Student: Which surface of the target does this binder cover? The target is a DUF6314 domain-containing protein, possibly just one domain of it: MSEPWPVPDVLAFLAGRWRTVRCVRDLASGLEGRFEGSTVFDALPEGGLLSRESGAFTWQGVTRPAERTLRYLPGSVPGTADVCFADGRPFHGLDLSSGHHVADHPCAADLYRGEFTVGGPDSFRTVWRVGGPAKDLLLTTDYLRETPDARPTAEASPRSAGSSGPAGP

The starting design is an 86-residue minibinder: GILLDMILKLDAFLSVRFSEAEDLRELAREAREALATGRPSPAEAAFLRRLVEAAEEALAAEGSESVVVSKDPYLGTQPSRERVNR

Computed backbone of the complex, before any changes:
Amino acid sequence: MSEPWPVPDVLAFLAGRWRTVRCVRDLASGLEGRFEGSTVFDALPEGGLLSRESGAFTWQGVTRPAERTLRYLPGSVPGTADVCFADGRPFHGLDLSSGHHVADHPCAADLYRGEFTVGGPDSFRTVWRVGGPAKDLLLTTDYLRETPDARPTAEASPRSAGSSGPAGP
Amino acid sequence: GILLDMILKLDAFLSVRFSEAEDLRELAREAREALATGRPSPAEAAFLRRLVEAAEEALAAEGSESVVVSKDPYLGTQPSRERVNR
Repeated sequence: MSEPWPVPDVLAFLAGRWRTVRCVRDLASGLEGRFEGSTVFDALPEGGLLSRESGAFTWQGVTRPAERTLRYLPGSVPGTADVCFADGRPFHGLDLSSGHHVADHPCAADLYRGEFTVGGPDSFRTVWRVGGPAKDLLLTTDYLRETPDARPTAEASPRSAGSSGPAGP
Repeated sequence: GILLDMILKLDAFLSVRFSEAEDLRELAREAREALATGRPSPAEAAFLRRLVEAAEEALAAEGSESVVVSKDPYLGTQPSRERVNR
């Protein structure tokens, strides 16, 4: 088995833009839905990241825009985060120093269990199981970092260490 | 209907927004139909009535409000109204 990719600073790792693809499976019925979109983690003025996911959710042939907003605040341990809902109420902690993390969150009568696995510097996966009296869902999400165009040639001053960020050769 | 089915498959982390008048009318229609013919439990009926109210109030706001359906970590799935822009 390949080892997870250690991430000593979660917020630094997450910052930026990620292509996001999620399969939503209703385990009771076997029916599936799919989300395709992007997730952008932008710096908050007072520290942490605002996570904005947006895209299209397709369920049984119907597609509608969908979004999710979370706040990733600096955790009590350096390099970790406390993940919160948009209004600031707590969701779960996140420590990716080993490249892997398991989270639990009770939510009314449901239980959310999440598993985070970092596949490399530009990829991670989450697997959430949501179980309750009327619900048994499995959500598998792949995140792939989107790099800016590597050739911003209109900005010809690549001398910060010899280049602007993506100026390659 | 299908819009209501999509709402029922949301987890706590995904919100669906309904801003267009066509969507708001269809959402209200689906929720009213479920109330009339679906034999909902008391809790389901309460949710459906709140969804109808939110959709119809957003329609009355003539494009200045939308309905966002998301899961509240303490209260369960909830519709709410939000100002569209300002």

Tutor: It covers a set of strands and adjoining loops, where aromatic side chains such as F57, W59, F85 and Y112 lie among charged ones such as R64, E67, R68 and R89. All structures here are computed, so every effect on binding is a prediction, not a measurement.

Student: The first trial is R17A. In the binder's first strand, R17 forms a salt bridge with target E67. What happens?

Tutor: Alanine is predicted to diminish binding greatly, and the binder has no reliable placement. Losing the charge pair may loosen this strand's hold on the target.

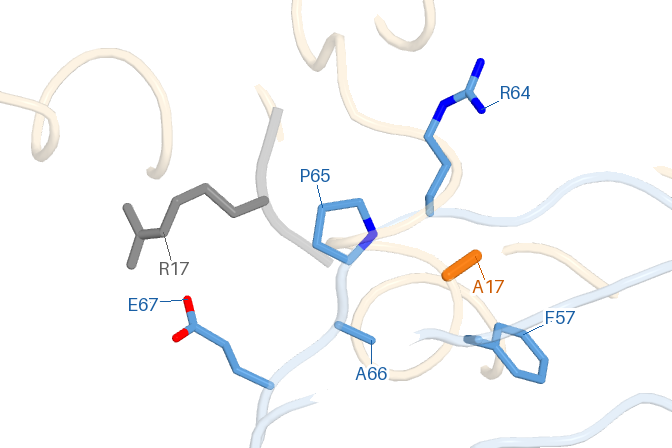
R17A overlaid on the earlier pose, with the old side chain gray, the new one orange, and target F57, R64, P65, A66 and E67 blue. Throughout, dashed lines are the polar contacts of just the one model drawn; only those that persist from model to model count as bonds in the text.

Student: What about R17M, with a longer side chain beside target E67?

Tutor: That too is predicted to diminish binding sharply, with no dependable pose. Length alone apparently cannot stand in for arginine.

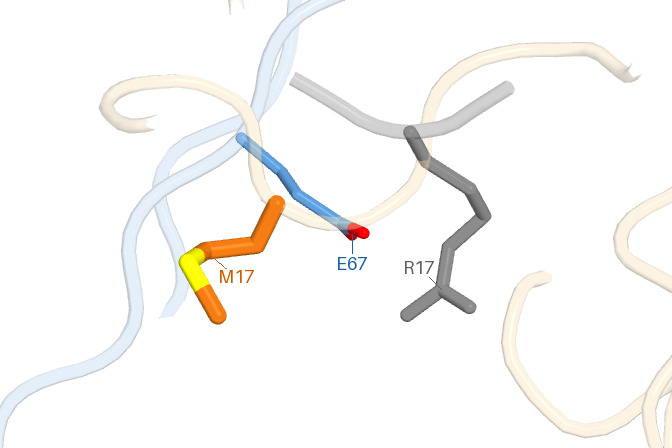
R17M overlaid on the earlier pose, beside target E67.

Student: Next is F13Q+D23F. Binder F13, in the first strand, rests against target R68, F85, F91, Y112 and W128, while D23, in the second helix, pairs with target R64.

Tutor: The combination is predicted to diminish binding greatly, leaving the binder's position uncertain. Aromatic packing and a salt bridge are removed together, so the blame cannot be divided.

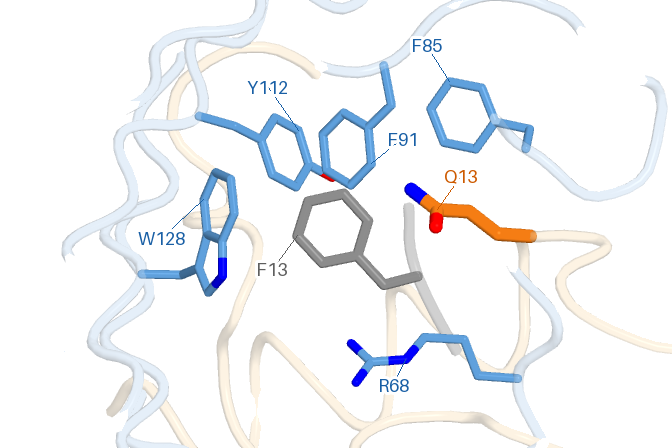
F13Q overlaid on the earlier pose, among target R68, F85, F91, Y112 and W128.

Student: And I2M? In the binder's first helix, I2 leans on target V62.

Tutor: Predicted binding is essentially unchanged, so the starting design remains the current lead. Methionine only grazes target W59. Elsewhere, binder L14 and S15 gain packing while D72 nears the like charge of target D87, changes that may offset each other.

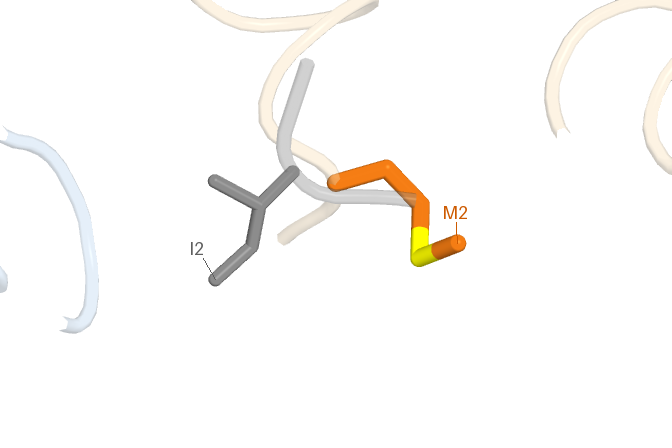
I2M, with the old binder overlaid on the new pose and no target residue near enough to draw.

Student: F13I+D23S again changes the binder residues facing the target's aromatic cluster and R64. How does it fare?

Tutor: It is predicted to diminish binding severely, and no trustworthy pose emerges. Serine cannot keep the salt bridge, which may matter, though isoleucine could also contribute.

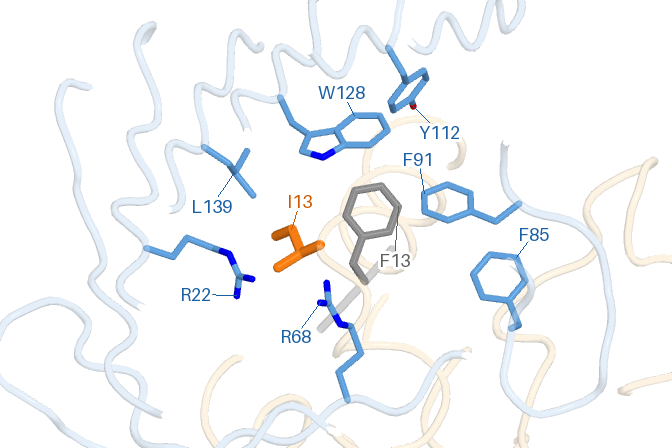
F13I among target R22, R68, F85, F91, Y112, W128 and L139.

Student: Then comes F13D+E22A. Binder F13 sits in that same cluster, and E22, in the second helix, has no lasting target contact.

Tutor: This pair is predicted to boost binding and becomes the current lead. D13 lies against target R68 and F85, A22 still has no steady partner, and the backbone of binder A12 gains a hydrogen bond to R68. An acid plausibly suits that arginine's surroundings, but neither replacement is tested alone.

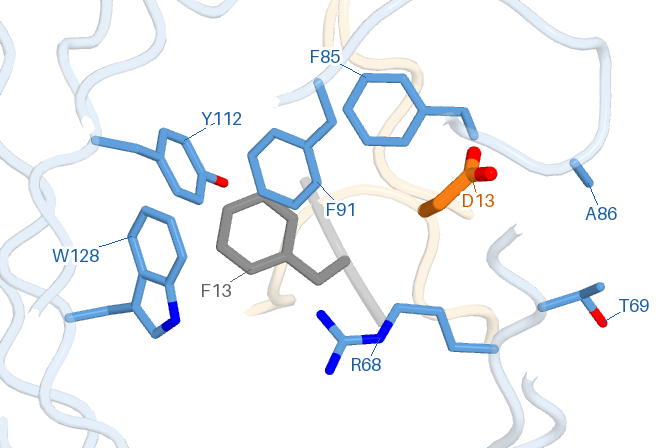
F13D among target R68, F85, A86, F91, Y112 and W128.

Student: What of L14E+F18W, both in the first strand? Binder L14 touches target A66 and E67, and F18 touches target R64.

Tutor: Together they are predicted to diminish binding greatly, with no credible placement. Glutamate may be repelled by target E53 and E67, or tryptophan may be too bulky.

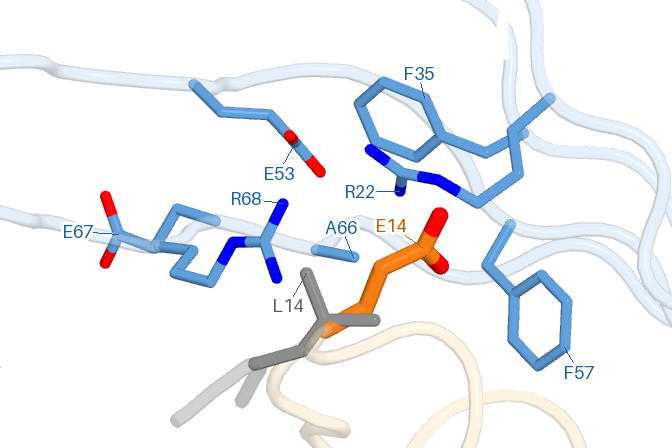
L14E overlaid on the earlier pose, near target F35, E53, A66, E67 and R68.

Student: D11K+D72A changes two acids. Binder D11, in a loop, pairs with target R68 and touches L139, while D72, in the second strand, pairs with target R89.

Tutor: This trial is predicted to diminish binding. K11 merely brushes target Y112, A134, K135 and L137, and A72 skims target C107. Both salt bridges vanish, as do hydrogen bonds from binder A12 and Y74, suggesting that these target arginines favor acidic partners.

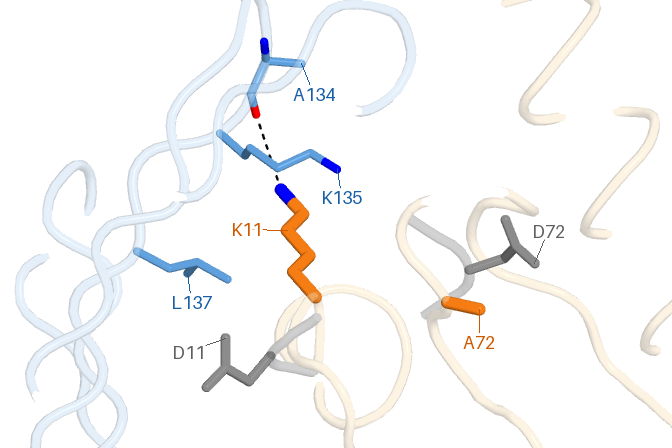
D11K+D72A, with the old binder overlaid on the new pose, near target A134, K135 and L137.

Student: How about R17P+E44S? In the current lead, R17 makes a backbone hydrogen bond with target P65, and E44, in the third helix, just reaches target A134.

Tutor: The pair is predicted to diminish binding. P17 hardly meets target P65, and S44 has no steady contact. Proline lacks the backbone NH used in strand pairing, a likely cause, although E44S may share responsibility.

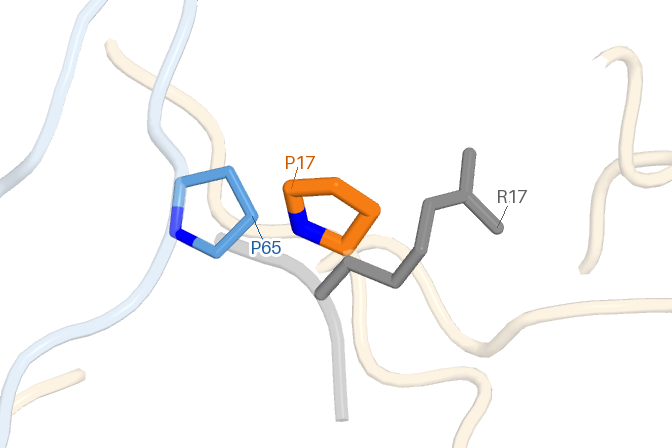
R17P beside target P65.

Student: L10A shortens a binder loop residue that lightly touches target F57 and Y112. What follows?

Tutor: Binding is predicted to stay about level, so the replacement is not kept. Alanine settles against target F57. Binder D13 gains a salt bridge with target R68 but loses its packing on F85, among other shifts that may balance out.

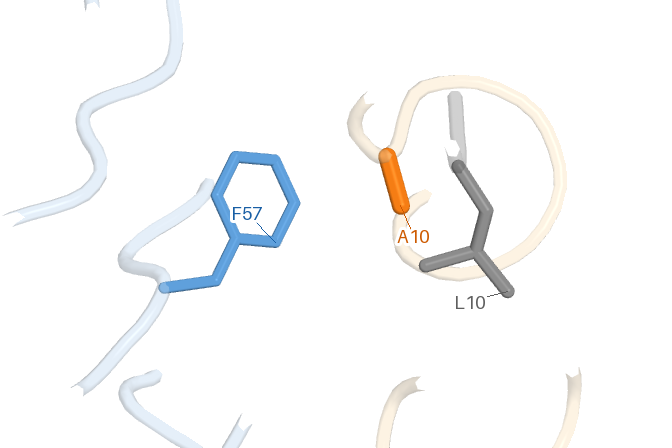
L10A beside target F57.

Student: And K71H? In the binder's second strand, K71 pairs with target D110 but sits near the like charge of target K135.

Tutor: No real change in binding is expected, and the current lead stands. Histidine hydrogen-bonds to target Y112, which, with less repulsion, perhaps compensates for the lost salt bridge.

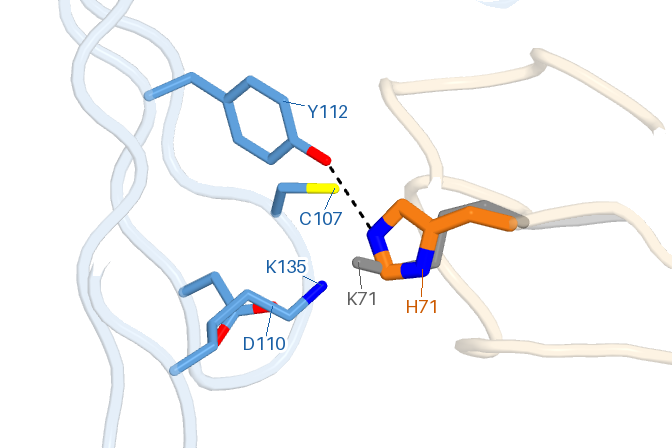
K71H among target C107, D110, Y112 and K135.

Student: Next is D23R+Y74R. Binder D23 pairs with target R64, and loop residue Y74 lies against target R89 while hydrogen-bonding to the backbone of target P90.

Tutor: These replacements are predicted to diminish binding drastically, and the pose becomes unreliable. Each puts a positive charge near a target arginine, so repulsion at either site is plausible.

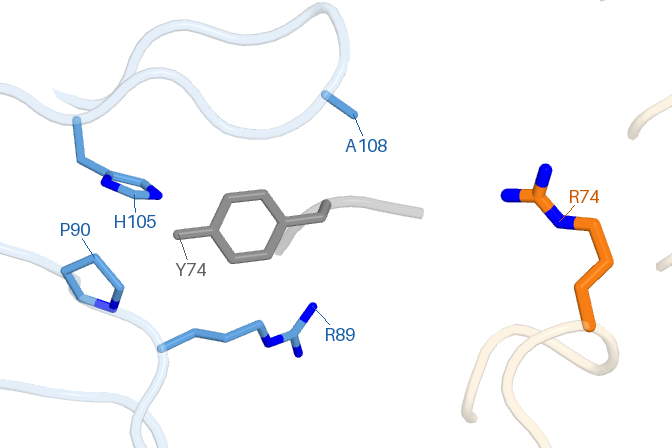
Y74R overlaid on the earlier pose, near target R89, P90, H105 and A108.

Student: What does L14Q do, replacing the leucine that touches target A66 and E67?

Tutor: It is predicted to boost binding greatly and is carried into the current lead. Q14 hydrogen-bonds to target E53 and rests against R68. Binder K9 also gains contact with target F57, and D13 bonds to the backbone of target A86, though A12 and D13 lose contacts with R68. A neutral amide probably suits this charged patch because it can donate a hydrogen bond that leucine cannot.

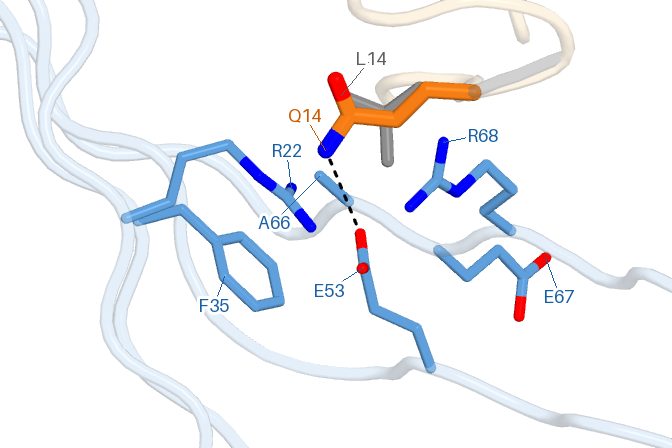
L14Q among target R22, F35, E53, A66, E67 and R68.

Student: Then A12E+D23Q. Binder A12, in a loop, now touches target F85 and Y112, and D23 still pairs with target R64.

Tutor: The trial is predicted to diminish binding steeply, with no convincing placement. Glutamate may fit poorly where alanine sits, and the salt bridge to target R64 is again removed.

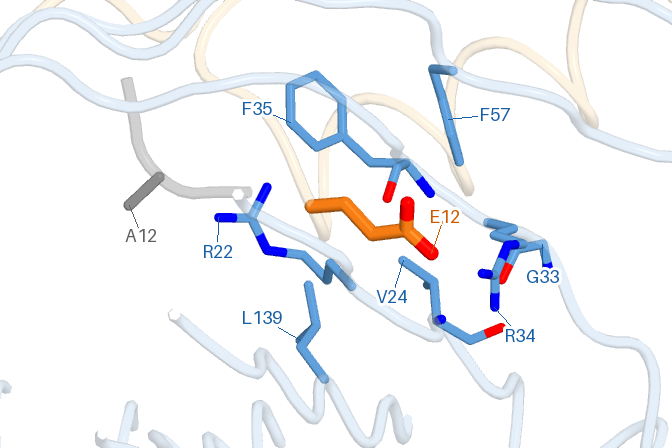
A12E overlaid on the earlier pose, near target R22, V24, F35, F57 and L139.

Student: What about D13F+Y74E? Binder D13 touches target F85 and bonds to A86. Binder Y74 lies against target F85 and R89, with hydrogen bonds to H105 and the backbone of P90.

Tutor: This combination is predicted to diminish binding greatly. F13 nestles against target R68, F85 and F91, but E74 scarcely reaches target R89 and A108, and binder A12 and F18 each lose some packing. Losing the tyrosine's network could explain it, as could losing the aspartate.

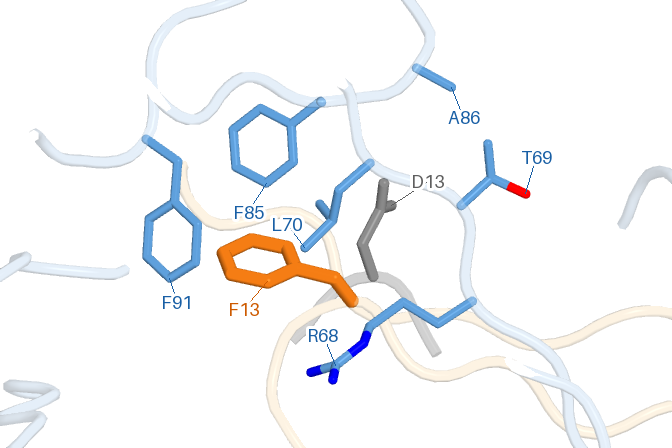
D13F among target R68, T69, L70, F85, A86 and F91.

Student: And K71L+T77Y? Binder K71 now sits near target K135 without a salt bridge, and T77, in the third strand, has no stable contact.

Tutor: The pair is predicted to boost binding, giving a new current lead. L71 only brushes target Y112 and K135, while Y77 hydrogen-bonds to K135. Relief of repulsion, the added bond or both may be responsible.

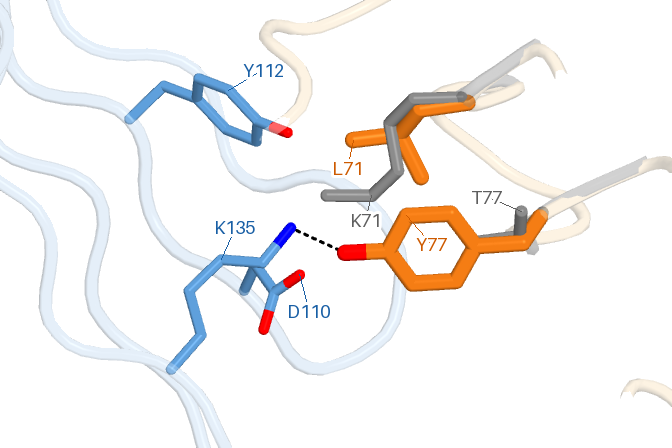
K71L+T77Y near target D110, Y112 and K135.

Student: Which design ranks best overall?

Tutor: That one, carrying F13D+L14Q+E22A+K71L+T77Y. Its modelled interface is confident, and it is predicted to bind far better than the start: GILLDMILKLDADQSVRFSEAADLRELAREAREALATGRPSPAEAAFLRRLVEAAEEALAAEGSESVVVSLDPYLGYQPSRERVNR

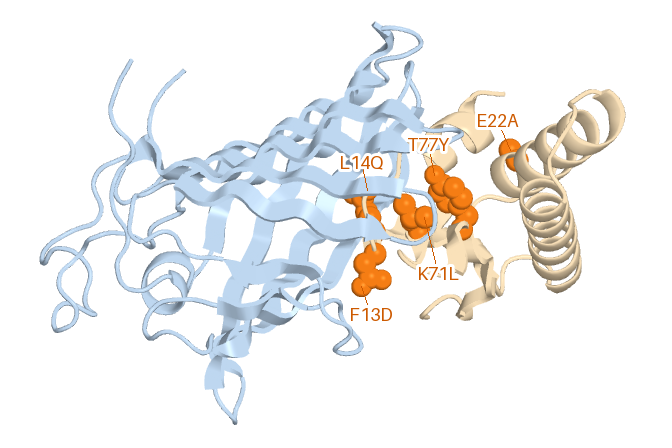
The whole final complex, with the target pale blue, the binder pale orange and side chains that differ from the start as orange spheres.

Student: So what does this target want from a binder?

Tutor: The predictions favor acids facing its arginines, with binder D11, D23 and D72 pairing with target R68, R64 and R89, respectively. Along the binder's first strand, they favor aspartate at 13, backbone bonds from 15 and 17 to target E67 and P65, and, most clearly, a neutral hydrogen-bonding side chain at 14 for target E53. Binder M6 and K9 cover target F57 and W59, while tyrosines at 74 and 77 supply hydrogen bonds, alongside an uncharged residue at 71.

They disfavor positive charges facing the target's arginines, glutamate at binder positions 12, 14 or 74, and replacing R17 or D23. Apart from R17A and R17M, those warnings rest on paired replacements, so each is tentative.